Choosing side chains for a minibinder against the PhnN kinase site

The residue I'd look at first on this site is a serine in the target's glycine-rich loop, because it offers a binder both its backbone and its side chain for hydrogen bonding. The target is ribose 1,5-bisphosphate phosphokinase PhnN from Rhodospirillales, an enzyme that helps make the nucleotide precursor PRPP. Everything below about structure and binding comes from a prediction model's scoring of the interface; none of it is measured.

Target sequence: MAEAAQNSGGRLVLVVGPSGAGKDSVLEGARRALSGEAQFAFPRRIITRQSDPGSEEHFTLSEAAFARQREAGAFFLHWEAHGLHYALPGAIADALAGGRTVVANVSRAVIEEARRRHPATTVVVVTAPPEVLAGRLLARGREEAAAVQGRLARSAAQPSGPGVVTLMNDGPLEAAVERFLQVLRATPAEA

Starting binder, 63 residues: QPPPVSEEEVKRRLFRALRGPDPRRLRRRARRAYALSKRVPSESFRRRFELFFDEHPEYFEDQ

The predicted pose of the binder on its target:
């Protein structure tokens, strides 16, 4: 008896992909380009931090506060990665009901749940050739990668099937952002 | 107590493996690069190297 499944014409676009793919940069580029276009929403994620809250474009909660909000049903989706907890706020359901396109970076682990909650979900896999991914991950910007807090659970899951678009980010960021904008602006049909 | 290995040496070995056409050689060479990465002094580098392998097990789990 959870929230009734609503198909309001809004579209949920989930951005996933491996470390080094540049998902956050592609998403941020699209957010800036669509600034002022009310049909698009780029919600901030809610993230737990172990010792240093709140410097990124997200909302930060303690682990205890996160658990309380999760138990209260405050999140649209939630997942765990890199020793942290992540969520999308429940308010995105209102944006979807209002016909907006909601764009968010998530773990691929929540794709099935997202599709159950909102069937009009498109998955964009941001990736690159393995040597490009490795090169970006191993570059001298070590503090960013050092924030990783242990080994990730191995997951093979490259998403496939209907509603999956692969976006190759192996060249200039601007080209990847332009291709992503084409996906976001492609209206399924204006009735 | 084996001598330390540079980040550049380990990266060079990994990239050579990733560019090769043969999946068996890729896995063998990638595993060698991974073993050498344990001798790199930087913990941050070692963790990032592990993350790559964790997200791409198809290159490294053939047994």
């Amino acid at each position: 008896m959870a929230e009734a499944a609503q198909n309001s014409g809004g579209r949920l676009v989930l951005v996933v992909g491996p470390s080094g793919a540049g998902k956050d940069s592609v998403l941020e580029g699209a957010r800036r380009a669509l600034s002022g276009e009310a049909q698009f929403a780029f919600p901030r994620r809610i993230i737990t931090r172990q010792s240093d809250p709140g410097s990124e474009e997200h909302f930060t909660l303690s682990e205890a506060a996160f658990a309380r909000q999760r138990e209260a049903g405050a999140f649209f989706l939630h997942w765990e990665a890199h020793g942290l907890h992540y969520a999308l706020p429940g308010a995105i359901a209102d944006a979807l009901a209002g016909g907006r396109t909601v764009v968010a970076n998530v773990s691929r682990a929540v794709i099935e749940e997202a599709r159950r909650r909102h069937p009009a979900t498109t998955v964009v896999v941001v990736t690159a050739p393995p040597e490009v991914l490795a090169g970006r991950l191993l570059a001298r910007g070590r503090e960013e990668a050092a924030a990783v807090q242990g080994r990730l659970a191995r997951s093979a899951a490259q998403p496939s099937g209907p509603g999956v678009v692969t976006l190759m980010n192996d060249g200039p960021l601007e080209a990847a952002v332009e291709r992503f904008l084409q996906v976001l602006r492609a209206t399924p049909a204006e009735a | 107590q084996p001598p330390p290995v540079s980040e550049e040496e380990v990266k060079r070995r990994l990239f050579r493996a990733l560019r090769g056409p043969d999946p068996r050689r890729l896995r063998r060479r990638a595993r060698r690069a991974y073993a050498l990465s344990k001798r790199v002094p930087s913990e941050s580098f070692r963790r990032r190297f592990e993350l790559f392998f964790d997200e791409h097990p198809e290159y490294f789990e053939d047994q």

That serine is Ser19, next to Pro18. Beside it runs a target helix with a greasy face (Leu133, Ala134, Leu137, Leu138), and Arg151 and Arg154 add positive charge nearby. In the starting model, the binder's helix 1 lays Lys11, Phe15 and Leu18 along the target helix. Its helix 3 adds Phe45, Arg48, Phe49, Leu51 and Phe52, while Glu55 hydrogen bonds to Ser19. Each mutant below is compared with the running best, which at the outset is this starting design.

The first mutant carries lysine in place of Asp54 and tyrosine in place of His56. Asp54, on helix 3, lightly touches the target's Arg151, Leu152 and Arg154; His56, in the loop after it, grazes Pro18 and Leu133. The double substitution is predicted to compromise affinity severely, so the running best stays. The model gives no trustworthy placement for either new side chain. Putting a positive charge near two target arginines may be part of the problem, but the two changes aren't separated.

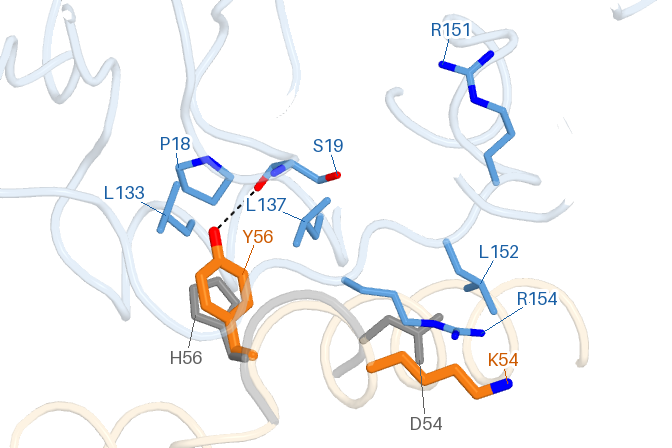
Lysine in place of Asp54 and tyrosine in place of His56, with the old side chains gray, the new ones orange and target residues including Pro18, Arg151 and Arg154 blue. Here and below, any dashes link polar atoms that lie close in one sampled model; the description keeps to bonds found in a majority of the models.

Next come serine in place of Leu51 and tyrosine in place of Glu61. Leu51 on helix 3 packs against the target's Ser19 and Leu137, while Glu61, near the chain's end, has no lasting contact. Together they probably impair binding, and neither is kept. The new contacts can't be read reliably. Serine is small and polar, so lost greasy contact at Leu137 is a plausible cause, though tyrosine 61 may contribute.

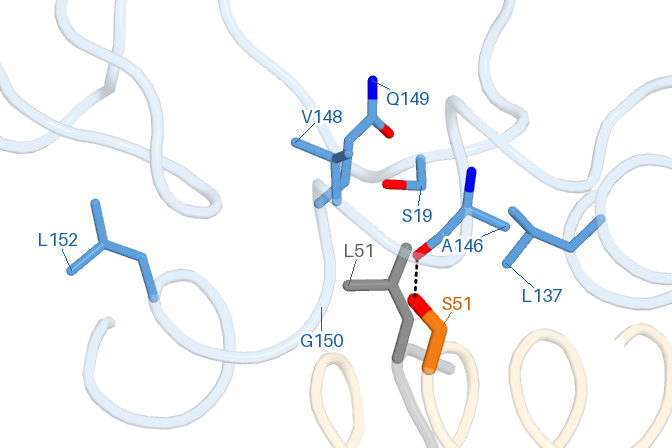
Serine in place of Leu51, shown with target residues including Ser19, Leu137 and Val148.

Position 51 comes up again, now with isoleucine in place of Leu51 as the only change. The leucine still sits against Ser19 and Leu137. Owing to this substitution, the complex is predicted to strengthen, and isoleucine 51 is carried forward. It holds on to Leu137 and trades Ser19 for His82. Elsewhere, the binder's Arg47 now packs on Val148 and His56 on Pro18. The branched side chain perhaps fits this spot better while staying just as greasy.

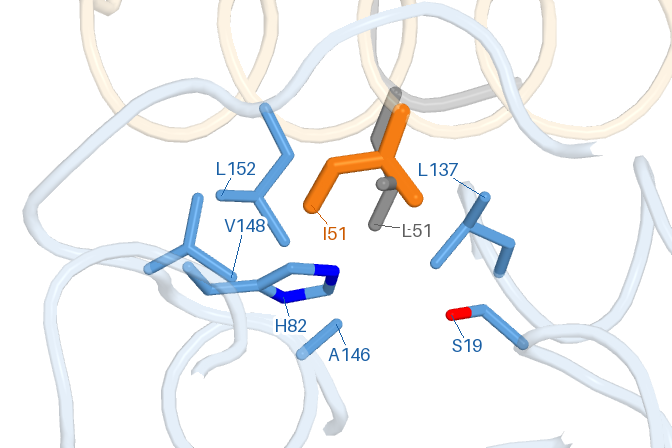
Isoleucine in place of Leu51, shown with target residues including Ser19, His82 and Leu137.

The next mutant pairs arginine in place of Leu18 with valine in place of Phe49. Leu18 on helix 1 covers the target's Pro130 and Glu131; Phe49 on helix 3 presses on Leu138. Per the model, the pair probably impairs recognition of the target badly, and the running best is unchanged. No dependable new contacts emerge. One substitution swaps a greasy side chain for a charged one and the other shrinks an aromatic, so either could be to blame.

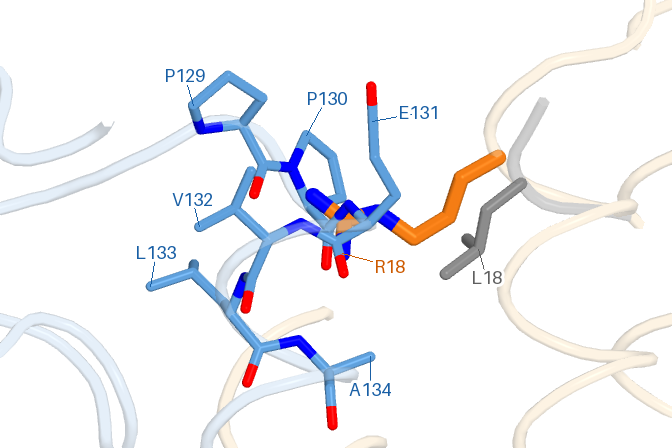
Arginine in place of Leu18, laid onto the earlier design's pose, with target residues including Pro130 and Glu131.

Now glutamate in place of Arg48, alone. This helix 3 arginine hydrogen bonds through its side chain to the backbone of the target's Leu137 and Leu138, and packs on both. The substitution is predicted to compromise affinity heavily, so Arg48 stays. Where the glutamate ends up is unclear. It is shorter and carries the opposite charge, so it probably can't stand in for the arginine.

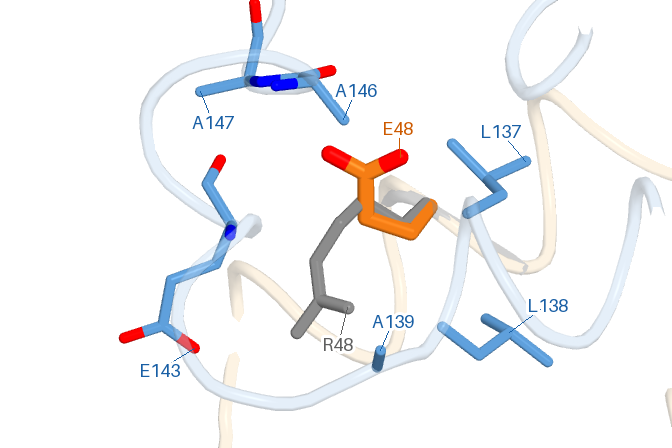
Glutamate in place of Arg48, laid onto the earlier design's pose, with target residues including Leu137, Leu138 and Glu143.

Back at position 51, the substitution is tyrosine in place of Ile51, which packs on the target's His82 and Leu137. Tyrosine here probably impairs binding by a wide margin, and isoleucine is retained. The tyrosine has no position worth trusting. Its bulk is the likeliest difficulty, since leucine and isoleucine are both much smaller.

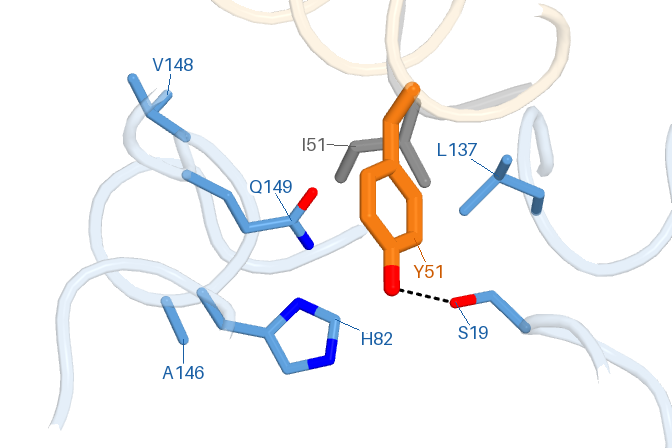
Tyrosine in place of Ile51, shown with target residues including His82, Leu137 and Val148.

At the glycine-rich loop, the substitution is arginine in place of Glu55. This helix 3 glutamate packs on Pro18 and Ser19 and hydrogen bonds to both the backbone and the side chain of Ser19. Owing to the arginine, the complex is predicted to weaken sharply, and Glu55 stays. The model doesn't settle on a pose for the replacement. A longer side chain of opposite charge is probably a poor substitute in such a specific contact.

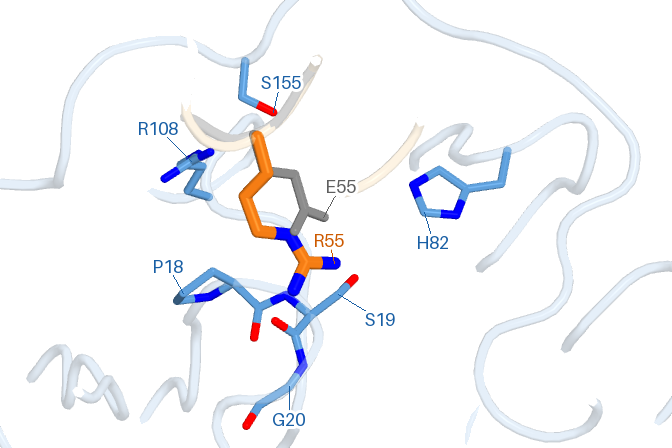
Arginine in place of Glu55, laid onto the earlier design's pose, with target residues including Pro18 and Ser19.

Another double mutant has asparagine in place of Leu14 and glutamine in place of Tyr59. Leu14 on helix 1 skims the target's Ala134 and Leu138, and Tyr59 in the terminal loop packs on Pro130. Per the model, the two together probably impair recognition of the target severely, and neither is adopted. Their new contacts are too uncertain to describe. Both swap a largely greasy side chain for a polar one, which may be the shared fault, but their shares can't be divided.

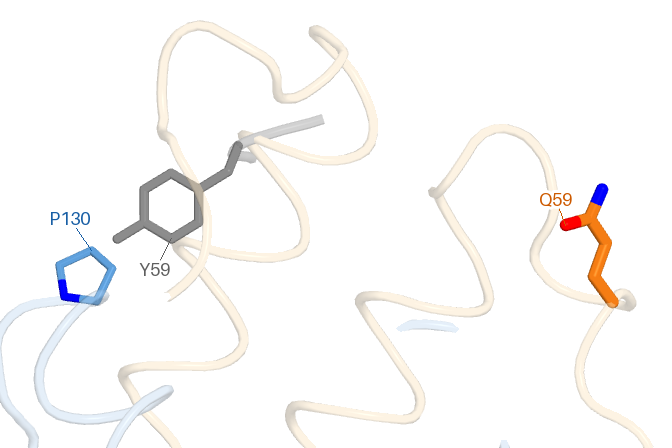
Glutamine in place of Tyr59, laid onto the earlier design's pose, with the target's Pro130.

The following mutant has tyrosine in place of Phe52 and glutamine in place of Glu55. Phe52 on helix 3 packs on the target's Ala134 and Leu137; Glu55 makes the Ser19 hydrogen bonds already described. The pair is predicted to compromise affinity strongly, and the running best holds. Neither new side chain is confidently placed. Glutamine loses the negative charge at position 55, a reasonable suspect, but tyrosine 52 can't be cleared.

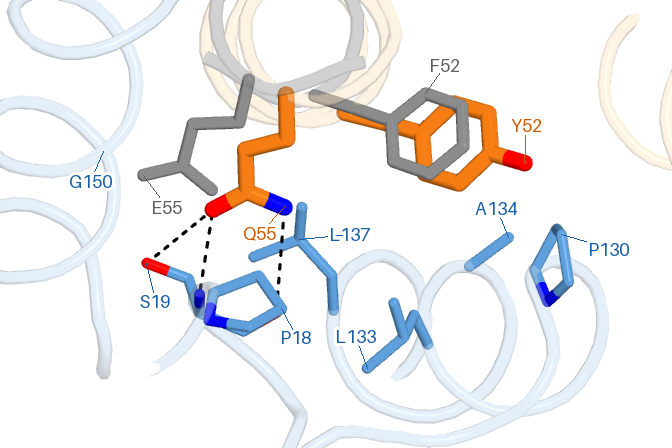
Tyrosine in place of Phe52 and glutamine in place of Glu55, with target residues including Ser19, Ala134 and Leu137.

A single substitution follows, isoleucine in place of Glu50. In the running best, this helix 3 glutamate forms a salt bridge with the target's Arg151. Isoleucine at this position probably impairs binding, so Glu50 remains. Its new surroundings aren't resolved with any confidence. An uncharged side chain can't form that salt bridge, which probably accounts for at least some of the loss.

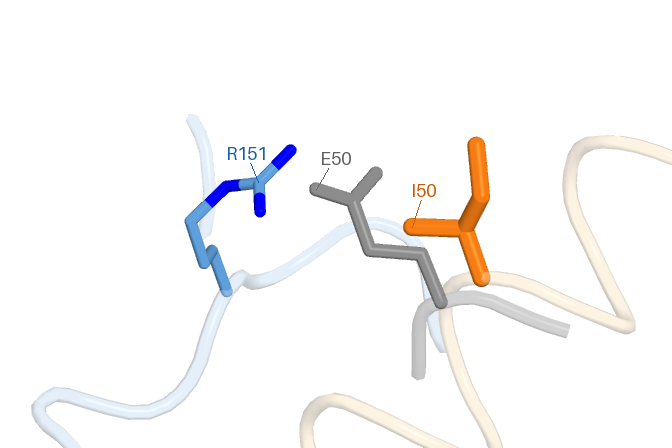
Isoleucine in place of Glu50, with the target's Arg151.

Then valine in place of Leu14 is combined with tyrosine in place of Arg48. Leu14 only skims Ala134 and Leu138, whereas Arg48 packs on Leu137 and Leu138 and hydrogen bonds to their backbone. Owing to the two changes, the complex is predicted to weaken greatly, and both are dropped. No reliable contacts replace the old ones. Losing the arginine's charge is the likelier cause, given how glutamate fares there, but valine 14 isn't tested by itself.

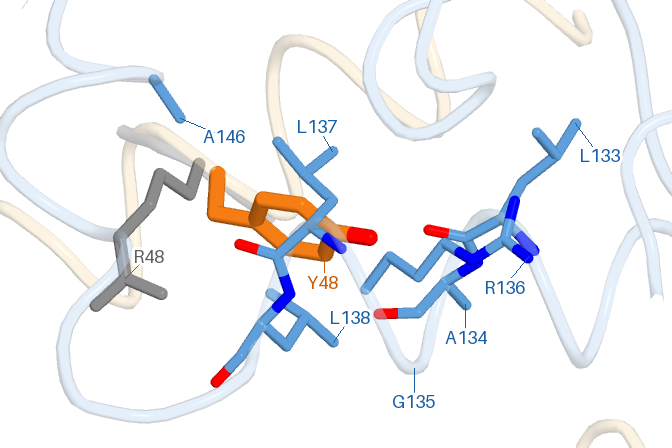
Tyrosine in place of Arg48, laid onto the earlier design's pose, with target residues including Ala134, Leu137 and Leu138.

Next is tyrosine in place of Phe53, a helix 3 residue that just brushes the target's Arg154. Per the model, this substitution probably enhances recognition of the target, and tyrosine 53 joins the running best. It brushes Arg154 much as the phenylalanine does. Elsewhere, the binder's Arg19 gains packing on Glu131 while Arg47 lets go of Val148. These contacts don't really explain the gain.

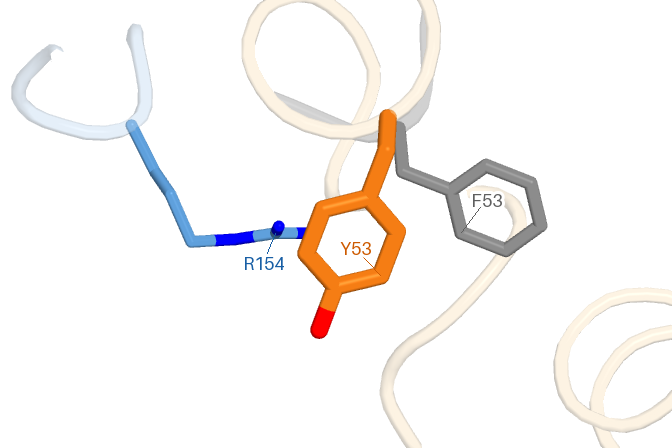
Tyrosine in place of Phe53, with the target's Arg154.

In the terminal loop, glutamine goes in place of Glu58, which has no lasting contact with the target. The substitution is predicted to spare affinity, and the running best is left as it is. Glutamine 58 has no lasting contact either, though Arg19 loses its packing on Glu131. A side chain that doesn't meet the target probably has little to lose.

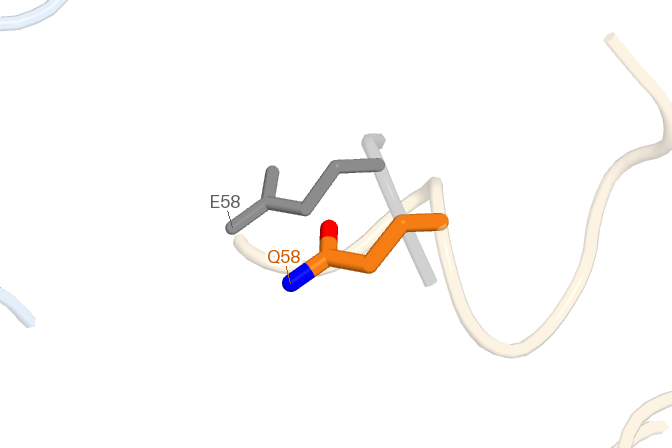
Glutamine in place of Glu58, where no target residue is close enough to be drawn.

The next mutant has tryptophan in place of Phe52 and serine in place of Glu61. Phe52 packs on Ala134 and Leu137, and in the running best Glu61 forms a salt bridge with the target's Arg154. Together the substitutions probably impair binding, and neither is kept. Tryptophan still packs on Ala134 and Leu137, but serine 61 has no steady contact. The backbone of the binder's Asp54 picks up a hydrogen bond to Arg154, while Arg19 and His56 lose their packing on Glu131 and Pro18. The lost salt bridge may matter, though tryptophan could also play a part.

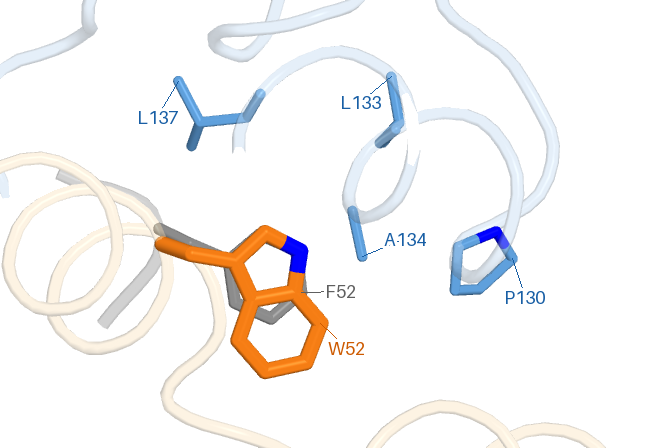
Tryptophan in place of Phe52, with target residues Pro130, Leu133, Ala134 and Leu137.

Arg48 is varied once more, with tryptophan in its place and nothing else changed. The arginine still packs on Leu137 and Leu138 and hydrogen bonds to their backbone. Owing to the tryptophan, the complex is predicted to weaken drastically, and Arg48 is kept. The new ring system can't be placed with confidence. Aromatic bulk probably doesn't make up for the missing positive charge.

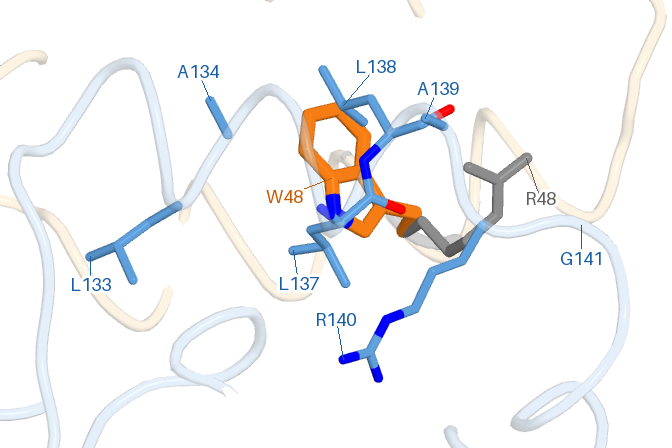
Tryptophan in place of Arg48, laid onto the earlier design's pose, with target residues including Leu137, Leu138 and Ala139.

Helix 1 is next, with isoleucine in place of Phe15, joined by alanine in place of Glu43 on helix 3. Phe15 packs on the target's Ala134 and Gly135; Glu43 has no steady contact. Per the model, the pair probably enhances recognition of the target, and both changes are carried forward. Isoleucine 15 only skims Glu131, Ala134 and Gly135, while neighboring Leu14 now packs on Ala134. The smaller side chain may make room for Leu14, but alanine 43 can't be ruled out as a contributor.

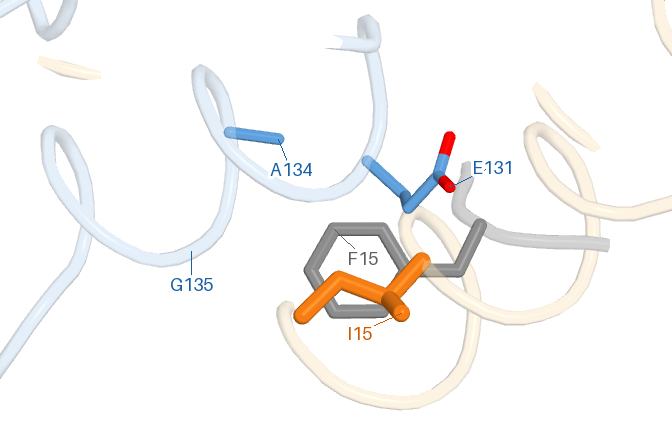
Isoleucine in place of Phe15, with the target's Glu131, Ala134 and Gly135.

Glutamine in place of Glu58 returns, now on the updated running best, where Glu58 still lacks a steady contact. The substitution is again predicted to spare affinity, and it isn't carried forward. Glutamine 58 stays out of contact. Isoleucine 51 shifts its packing from Val148 to Ala147, and Asp54 gains a salt bridge with Arg151. The contacts don't show why these shifts leave the prediction level.

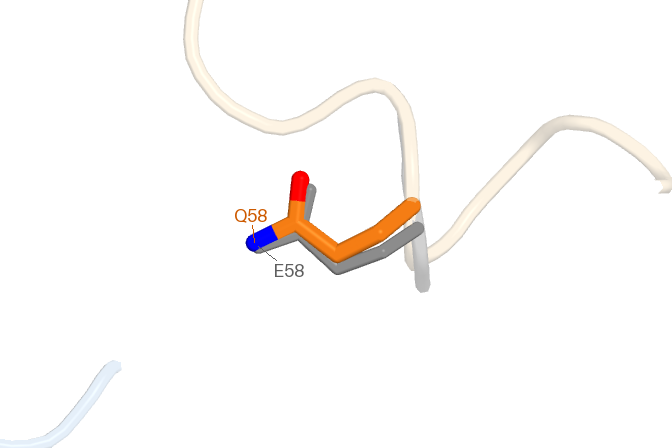
Glutamine in place of Glu58 on the updated design, with no target residue close enough to be drawn.

The overall best is therefore the starting design with isoleucine 15, alanine 43, isoleucine 51 and tyrosine 53, and it is predicted to bind far better than the start.

Final binder: QPPPVSEEEVKRRLIRALRGPDPRRLRRRARRAYALSKRVPSASFRRRFEIFYDEHPEYFEDQ

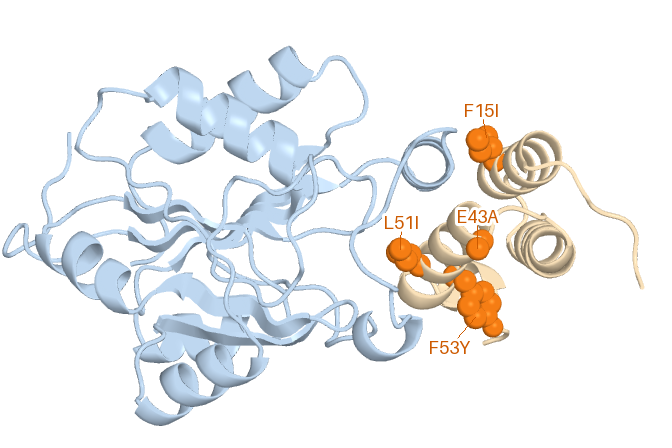
The whole final complex, with the target pale blue, the binder pale orange and the side chains that differ from the start shown as orange spheres.

So what does this target want from a binder? The predictions most clearly favor arginine at position 48, where its side chain hydrogen bonds to the backbone of Leu137, Leu138 and Ala139. Glutamate and tryptophan each do great harm there alone, and tyrosine does no better in a pair. Glutamate at 55 is the partner for Ser19; arginine alone is very costly, and glutamine fails alongside another change. Position 51 favors a mid-sized greasy side chain against Leu137, isoleucine over leucine, with tyrosine apparently too big and serine doubtful.

Around these, the modelled interface relies on greasy packing: Leu14 and Phe52 on Ala134, Phe45 and Phe49 on Leu138, Leu18 and Tyr59 on Pro130. Keeping those residues is sensible, but the evidence is softer, because 14, 18, 49, 52 and 59 are changed only in pairs and 45 isn't tested at all. Isoleucine at 15 looks good only in company with alanine 43. Tyrosine at 53 is favored on its own, for reasons the contacts leave open.

Near Arg151 and Arg154, the predictions lean toward acidic side chains. Replacing Glu50 with isoleucine costs binding, and Asp54 pairs with Arg154 in the final model, though its swap to lysine is tested only with a second change. Position 58 tolerates glutamine in both backgrounds, so it's a reasonable place to adjust other properties. Above all, avoid giving up the charged contacts at 48 and 55 or forcing bulk into 51.